Shaping a minibinder for a Sphingobium protein

The target is a carboxymuconolactone decarboxylase family protein from Sphingobium, possibly one domain of it. Its sequence: MPMDKPRLPPLKDGELTDAQEEIIGPFRKMGADFNVARTMARHPRMLTAFRVWATYVMIDKNKLPEREREIMALRTAWRIQSDYVWSRHLSYARNAKLTDEEVVALKRPLGSHNWAPADLALVKAADALVSDFFIPDDIWAELVKYFDEEQLIDAIFVVGHFVMMGSFLNTAGVPLDPDVPYDPDLDRFK

The site is largely helical, with greasy side chains set among charged ones. The starting binder has 64 residues: MSEKMSREELEKLVAELEEKVENGEPVLTPKFTLSQVAAILDQLEDDDDPVAVKIKDIYQYPPI

Computed backbone of the complex, before any changes:
Amino acid sequence: MPMDKPRLPPLKDGELTDAQEEIIGPFRKMGADFNVARTMARHPRMLTAFRVWATYVMIDKNKLPEREREIMALRTAWRIQSDYVWSRHLSYARNAKLTDEEVVALKRPLGSHNWAPADLALVKAADALVSDFFIPDDIWAELVKYFDEEQLIDAIFVVGHFVMMGSFLNTAGVPLDPDVPYDPDLDRFK
Amino acid sequence: MSEKMSREELEKLVAELEEKVENGEPVLTPKFTLSQVAAILDQLEDDDDPVAVKIKDIYQYPPI
């Protein structure tokens, strides 16, 4: 557990207001009422607006292909030490055809793995965005060899999305869901 | 992008998903994942395709 007690505990079925039930109910019906949604539902109006953006990021024809998005999601989660994003996205990344070797490499320095050039550019971009809030010219020049304008806009926003989510998850102390693996490398309270 | 579903397979899938929604059954499962939903939407290039419209309506509350 990253914290002994979450600051904003995930809502339980027995304690929902009508507004909270209204937004959590559809997530539950989907099988997607994970702790992140049950915590964000403490602010139902925000979650209602947020899900529209999340749908674009995750499934609704985001121009950055799924494998590339999951590379950036996992790298971002590693860099900001979000155990929640990391553990939830492991299965998504593997479904998107990241290999076990690639997943391990996202937890290590860039030179420790022989990344394909397009993948390396994405990892470098994620690192730069997290550290400097800016992608420098040499990394940008590599990215434009492989990705078009809409894909590059989506890549920038994917990193920002997971910085935003990881910041919330870390700050609120949202516990891992029971169906995802614990990783001691990402336990900030270990 | 190597494995596209046929129109018949897509329509059968949508009918199955709509039945699950009507019955209150989950539409994301270990056997039918978010990645598969995204791949189907990627296959359906026309935003007005009736299958795409129905899938987007079903999955408007995805994992966040």
């Amino acid at each position: 557990m990253p914290m002994d007690k979450p600051r904003l505990p995930p809502l339980k079925d027995g304690e929902l207001t009508d507004a909270q039930e209204e937004i959590i109910g559809p997530f539950r019906k989907m099988g997607a009422d994970f702790n992140v949604a049950r915590t964000m539902a403490r602010h139902p109006r925000m979650l209602t607006a947020f899900r529209v953006w999340a749908t674009y990021v995750m499934i609704d024809k985001n121009k950055l292909p799924e494998r590339e998005r999951e590379i950036m999601a996992l790298r971002t989660a590693w860099r900001i030490q979000s155990d929640y994003v990391w553990s939830r996205h492991l299965s998504y990344a593997r479904n998107a055809k990241l290999t076990d070797e690639e997943v391990v490499a996202l937890k290590r320095p860039l030179g420790s793995h022989n990344w394909a050039p397009a993948d390396l550019a994405l990892v470098k971009a994620a690192d730069a965005l997290v550290s400097d809030f800016f992608i420098p010219d040499d990394i940008w020049a590599e990215l434009v060899k492989y990705f078009d304008e809409e894909q590059l806009i989506d890549a920038i926003f994917v990193v920002g999305h997971f910085v935003m989510m990881g910041s919330f998850l870390n700050t609120a102390g949202v516990p891992l869901d029971p169906d995802v693996p614990y990783d001691p490398d990402l336990d900030r309270f270990k | 992008m190597s494995e596209k579903m046929s129109r018949e397979e897509l329509e059968k899938l949508v009918a199955e998903l709509e039945e699950k929604v009507e019955n209150g059954e989950p539409v994301l499962t270990p056997k039918f994942t978010l990645s598969q939903v995204a791949a189907i939407l990627d296959q359906l290039e026309d935003d007005d395709d009736p299958v795409a419209v129905k899938i987007k309506d079903i999955y408007q509350y995805p994992p966040i």

The binder's second helix lies against target I59, its D47 and K56 form salt bridges with target K61 and D60, and its tail reaches toward target F27 and F50. All structures and binding outcomes here are predicted, not measured. Each swap is made in the binder, on the best design so far, called the working design.

How does the V21->W + Y61->A variant bind compared with the working design? Result: about equally, by prediction, so neither swap is kept. W21, in the first helix, newly touches target P26 and K29. In the tail, A61 retains target P26 and F27 but loses the tyrosine's contacts with I23 and R51. Gain and loss may offset each other.

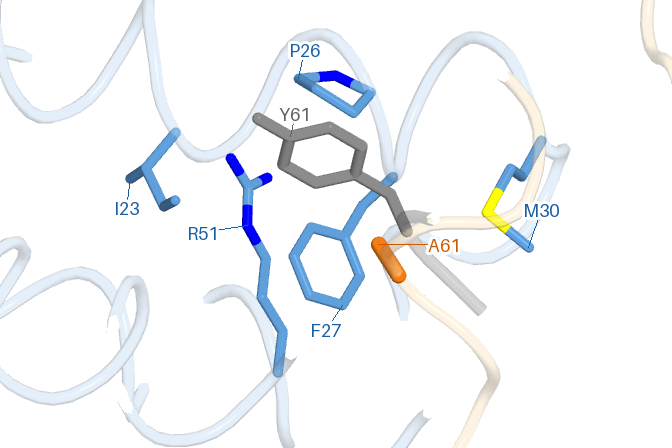
Y61->A near target I23, P26, F27 and R51, with the old side chain gray, the new one orange and target residues blue. In every panel, a dashed line is a polar contact in that particular model; only those that persist from model to model count as bonds in the text.

What is the expected outcome of I58->L + P62->K? Result: likely impaired, and the pair is dropped. I58, in the third helix, grazed target M30, while tail residue P62 rested on target T55. The variant has no reliable placement, so neither swap can be singled out.

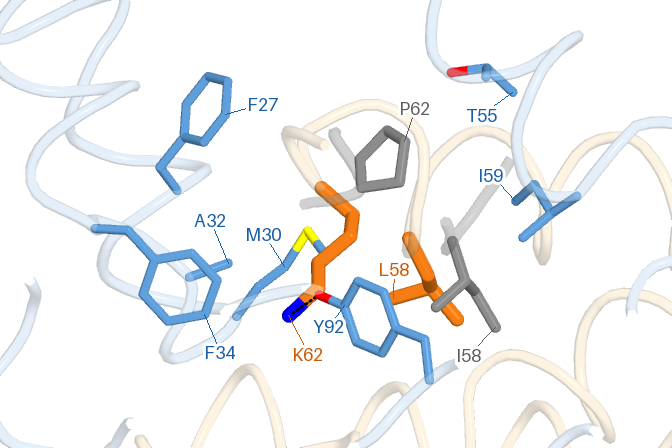
P62->K + I58->L near target M30, F34 and T55.

Is D57->E a keep, a cut or a matter of indifference? Result: indifferent; predicted binding is flat, and D57 stays. Neither acid makes lasting contact with the target from this third-helix position, which probably explains why the extra length matters little.

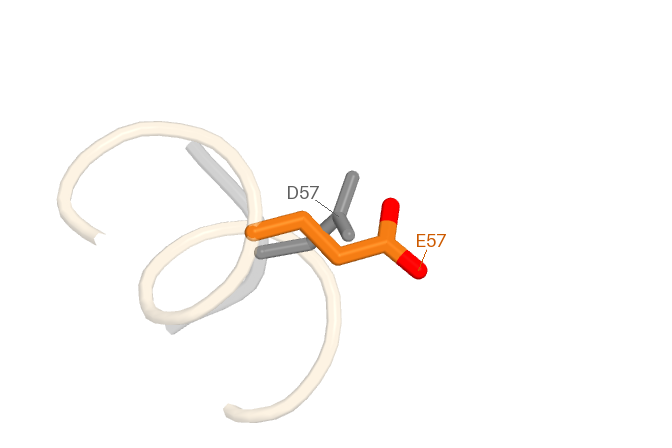
D57->E, with no target residue close enough to draw.

Does V21->D hurt binding? Result: yes, it is predicted to, and V21 stays. The valine had no consistent target contact, and the variant cannot be placed with confidence, so contacts offer no explanation. Since tryptophan was tolerated in the earlier pair, this spot may prefer a nonpolar side chain.

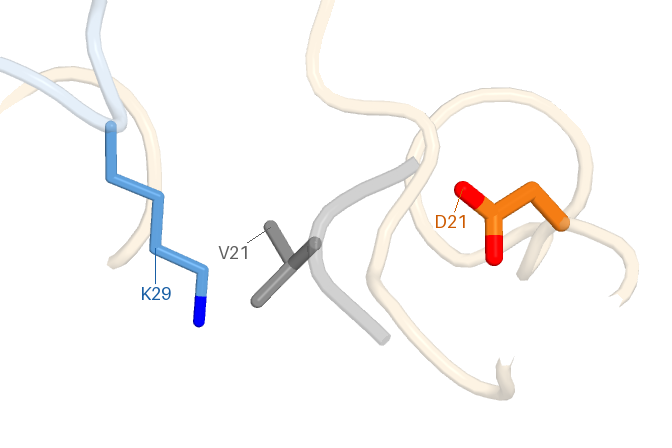
V21->D near target K29, with the variant laid onto the earlier design's pose.

If the working design acquires P63->K, which way does binding move? Result: downward, most likely, so the swap is dropped. The tail's P63 lay against target A32 and F34, and with lysine the model finds no dependable pose. A flexible, charged chain plausibly suits these nonpolar neighbors poorly.

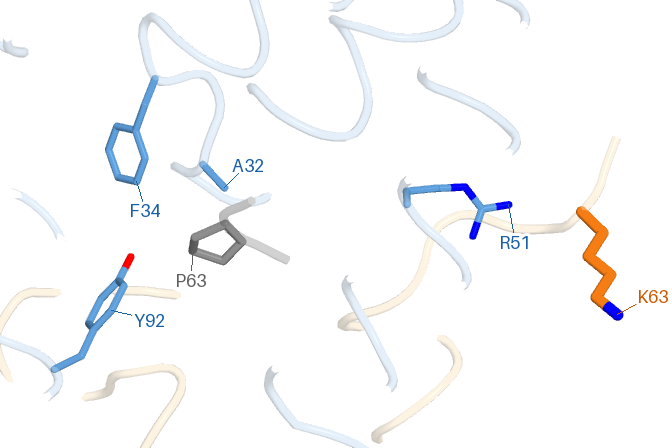
P63->K near target A32, F34 and R51, with the variant laid onto the earlier design's pose.

How does the I55->L + P62->Y variant compare? Result: it is modelled to bind about as well, and is not adopted. Position 55, in the third helix, stays off the target. Y62 trades target T55 for M30, A32 and Y92, hydrogen bonding to the last. Meanwhile binder I64 loses target F50 and A54, perhaps offsetting the gain.

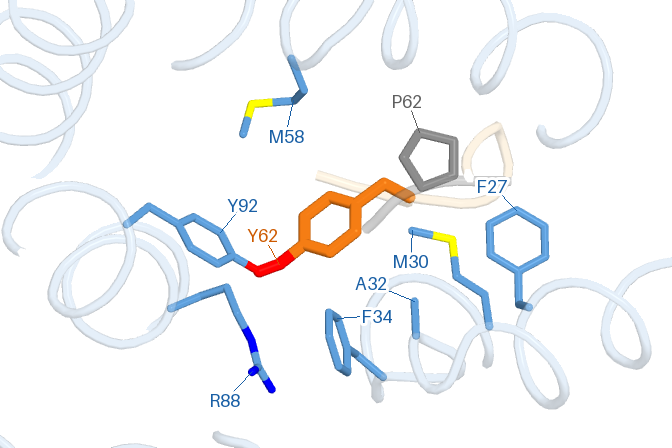
P62->Y near target M30, A32 and Y92.

What should we expect from E45->V? Result: likely comparable binding, so E45 remains. This loop residue hydrogen bonds to target K61 through its backbone, which valine does equally well. The side chain seems secondary.

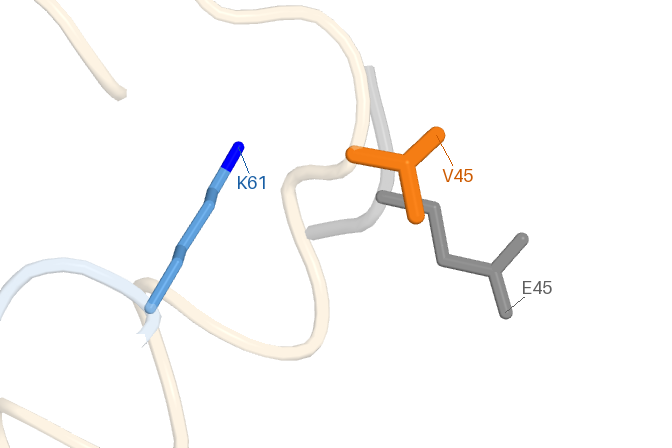
E45->V beside target K61.

Keep, cut or indifferent for P62->Y alone? Result: keep; predicted binding improves greatly, and this becomes the working design. Where proline touched target T55, tyrosine lies across M30, G31, A32 and F34 and hydrogen bonds to the M30 backbone. A broad ring with a polar tip seems well suited to this loop.

The tail also resettles, with binder P63 now against target A54, T55, M58 and I59, and binder V21 reaches target K29 and M30. The earlier pair differed only by I55->L, so that leucine apparently cancelled the benefit indirectly.

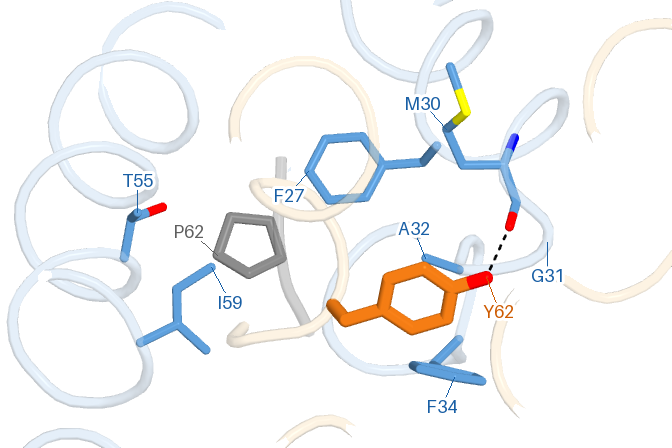
P62->Y near target M30, G31, A32 and F34.

Does E45->Q + I58->F hurt binding? Result: yes, severely in the prediction, and both are discarded. E45 had bonded to target K61 by its backbone and I58 had brushed target M30, but the variant has no trustworthy pose. The tolerance for valine at 45 casts suspicion on the bulky F58, without proving it responsible.

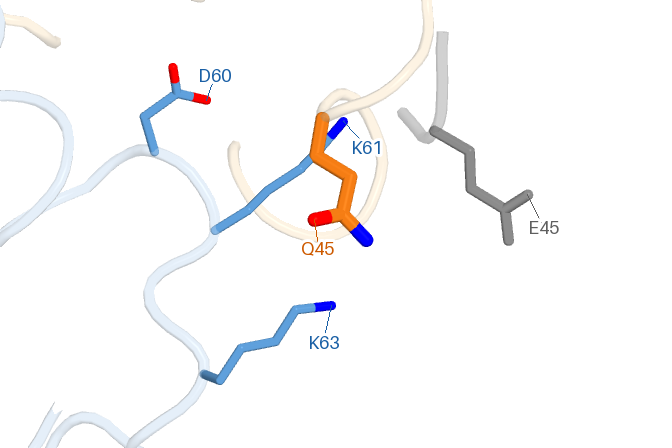
E45->Q near target D60, K61 and K63, with the variant laid onto the earlier design's pose.

Which way would L44->M + P63->Q move binding? Result: sharply downward, most likely, so the working design stands. M44 preserves the loop's backbone bond to target K61. Q63 leaves target T55, M58 and I59 for F27 and R51, retaining A54, while binder I64 loses target F27, L47 and F50. A polar amide may be a poor occupant of this greasy pocket, though it is not tested alone.

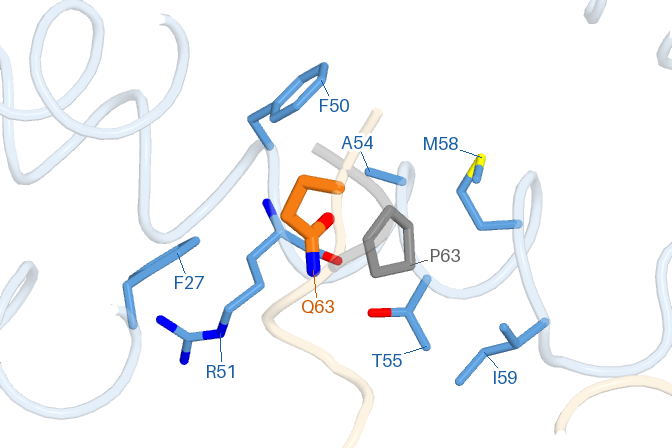
P63->Q near target F27, R51 and A54.

How does the A38->S + Y62->F variant bind by comparison? Result: more weakly, as computed, and it is set aside. S38, in the second helix, touches target I59 as alanine did. F62 lacks the hydroxyl, loses the bond to the target M30 backbone, and moves from G31, A32 and F34 toward M58 and Y92. Binder I64 again loses target F27, L47 and F50.

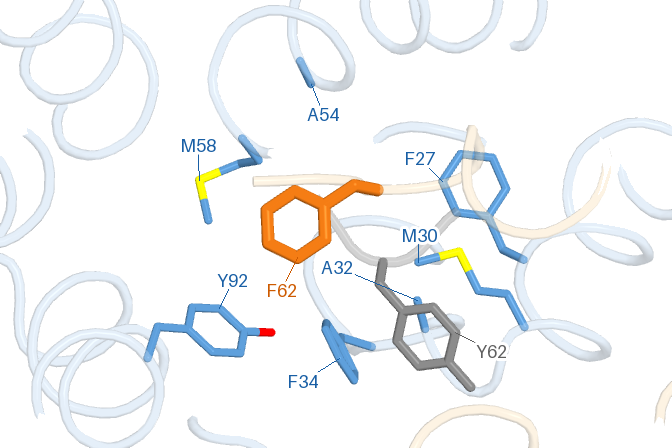
Y62->F near target M30, M58 and Y92.

What is the expected outcome of D42->E + I64->V? Result: likely much impaired, so neither is kept. Either acid at 42, in the second helix, only skims target K61. The terminal I64 nestled among target F27, V36, L47, F50 and R51, whereas valine makes only glancing contacts, including F34, V36 and R88. Poorer filling of the pocket is a plausible cause, but the swaps are not separated.

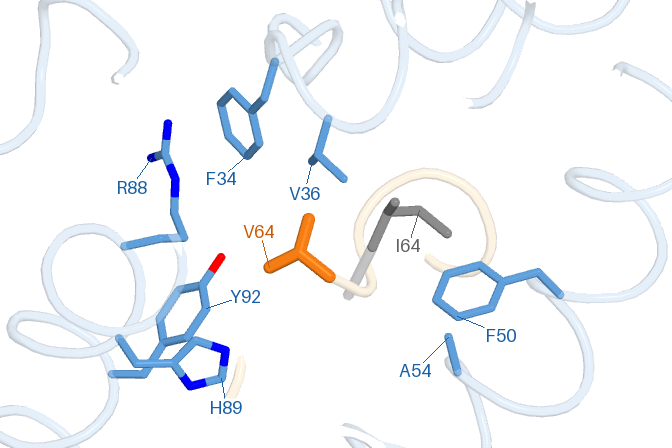
I64->V near target F34, V36, F50 and R88.

Is D42->R a keep, a cut or indifferent? Result: cut; predicted binding worsens greatly. The aspartate sat lightly by target K61. Arginine hydrogen bonds to the target N62 backbone but brings positive charge close to target R69. The binder shifts, and its V21 loses target K29 and M30. Repulsion may outweigh the new bond.

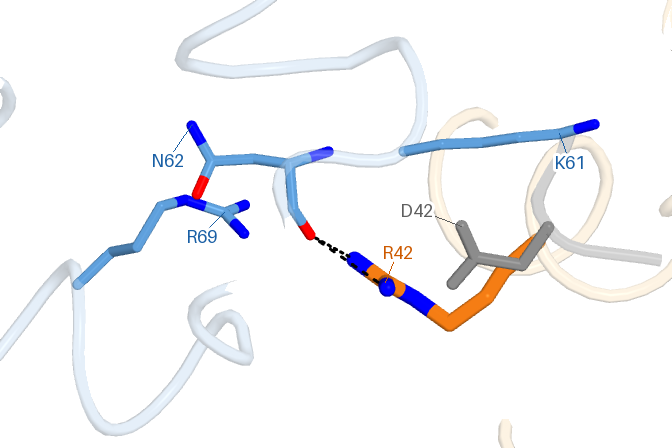
D42->R near target K61, N62 and R69.

Does E45->Q + P63->R hurt binding? Result: yes, a large loss is predicted, and the pair is dropped. No credible pose remains to show what replaces E45's bond to target K61 or P63's contacts with target A54, T55, M58 and I59. Trouble with arginine would fit the earlier lysine result, but E45->Q could contribute.

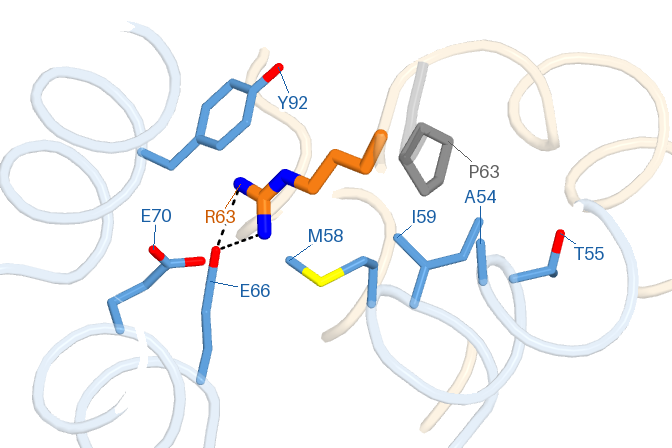
P63->R near target A54, T55, M58 and I59.

Where would A38->S alone send binding? Result: probably nowhere, so A38 stays. Both small side chains fit against target I59. This points to Y62->F as the cause of the earlier pair's decline, and suggests that the tyrosine's hydroxyl matters.

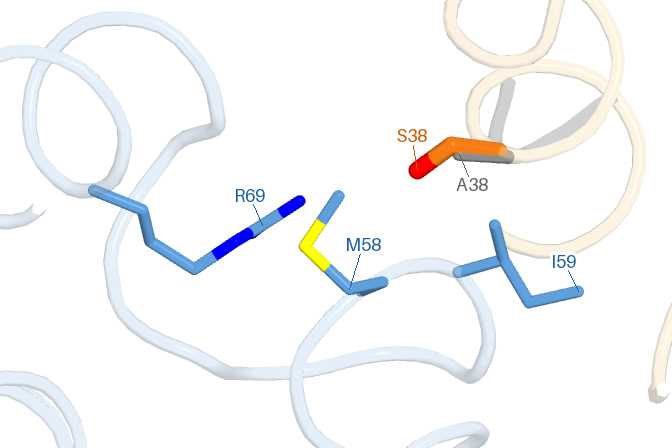
A38->S near target M58 and I59.

How does the V27->P + P63->I variant compare? Result: it is predicted to bind more tightly, and becomes the working design. In the loop after the first helix, P27 settles against target M30, which valine only grazed. I63 moves from proline's patch into the pocket of target F27, A37, F50, R51 and A54. Binder I64 gives up much of that pocket and gains target F34 and Y84. Isoleucine seems to suit a space where glutamine fared badly, though the credit belongs to the pair.

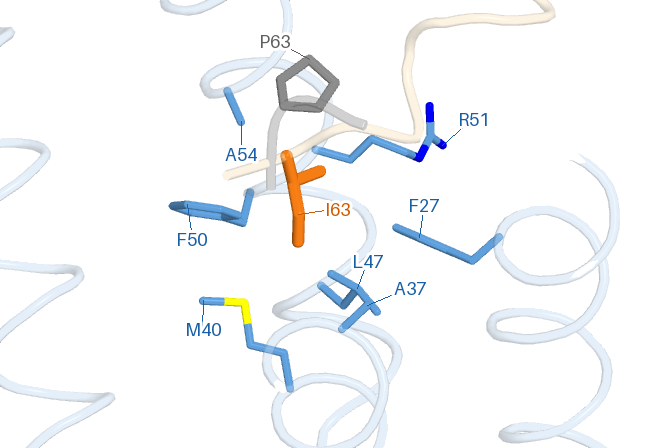
P63->I near target F27, A37, F50 and A54.

What should we expect from P30->E? Result: likely much impaired binding, so the binder keeps P30. Neither residue holds a contact with the target from this loop. Yet binder Q60 loses its bond to target T55, Y62 loses target G31, and I63 loses target F27. Proline's rigidity may help position the tail indirectly.

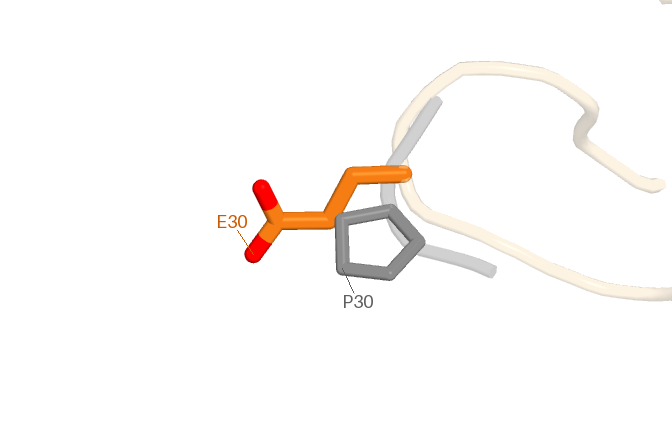
P30->E, with no target residue close enough to draw.

Keep, cut or indifferent for S35->K? Result: cut; predicted binding worsens. Serine, in the second helix, hydrogen bonds to target E66. Lysine merely leans against that acid, with no salt bridge despite the opposite charge. A short hydrogen-bonding group appears to fit better.

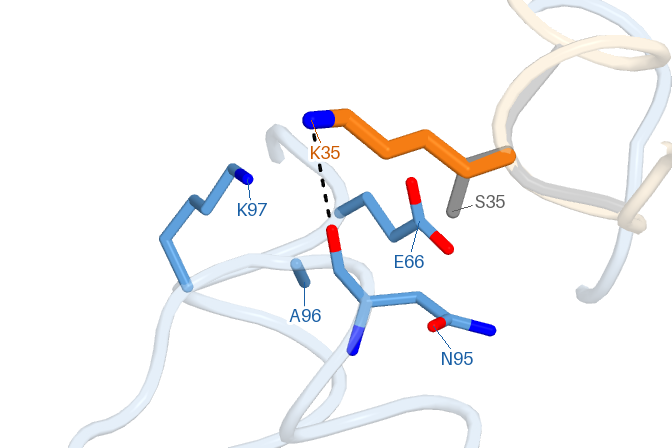
S35->K near target E66, N95 and K97.

The best design carries V27->P + P62->Y + P63->I. It has a confidently modelled interface and is predicted to bind far better than the start. Its sequence: MSEKMSREELEKLVAELEEKVENGEPPLTPKFTLSQVAAILDQLEDDDDPVAVKIKDIYQYYII

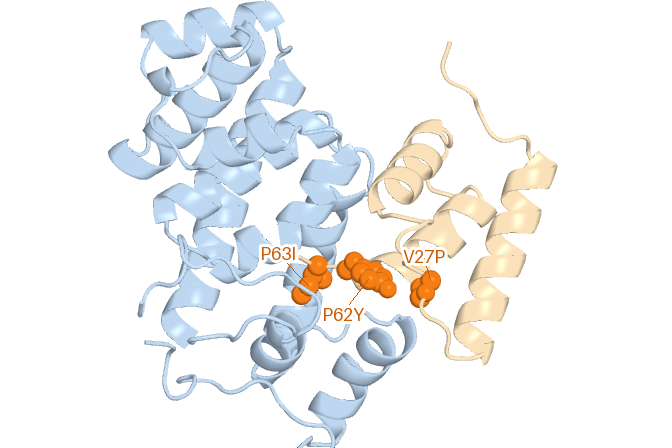
The whole final complex, with the target pale blue, the binder pale orange and side chains that differ from the start as orange spheres.

For this target, the predictions favor a tail with large, mostly nonpolar side chains. Binder position 62 does best with tyrosine, covering target G31, A32 and F34 and bonding to the M30 backbone. Isoleucine at 63 fills the pocket by target F27 and F50, alongside proline at 27 against target M30. Isoleucine at 64 reaches target F34, V36 and Y84.

The favored design also holds binder L34, V37, A38 and L41 against target I59, with a small polar S35 bonding to target E66. The backbone at binder 44 and 45 bonds to target K61, while binder D47 and K56 pair with target K61 and D60.

The predictions argue against aspartate at binder 21, lysine at 35 or 63, arginine at 42, and phenylalanine at 62. Designs with glutamine or arginine at 63, or valine at 64, also fare poorly, though only in pairs. Binder P30 and I55 are worth preserving, since even residues away from the target can change its predicted hold on the binder.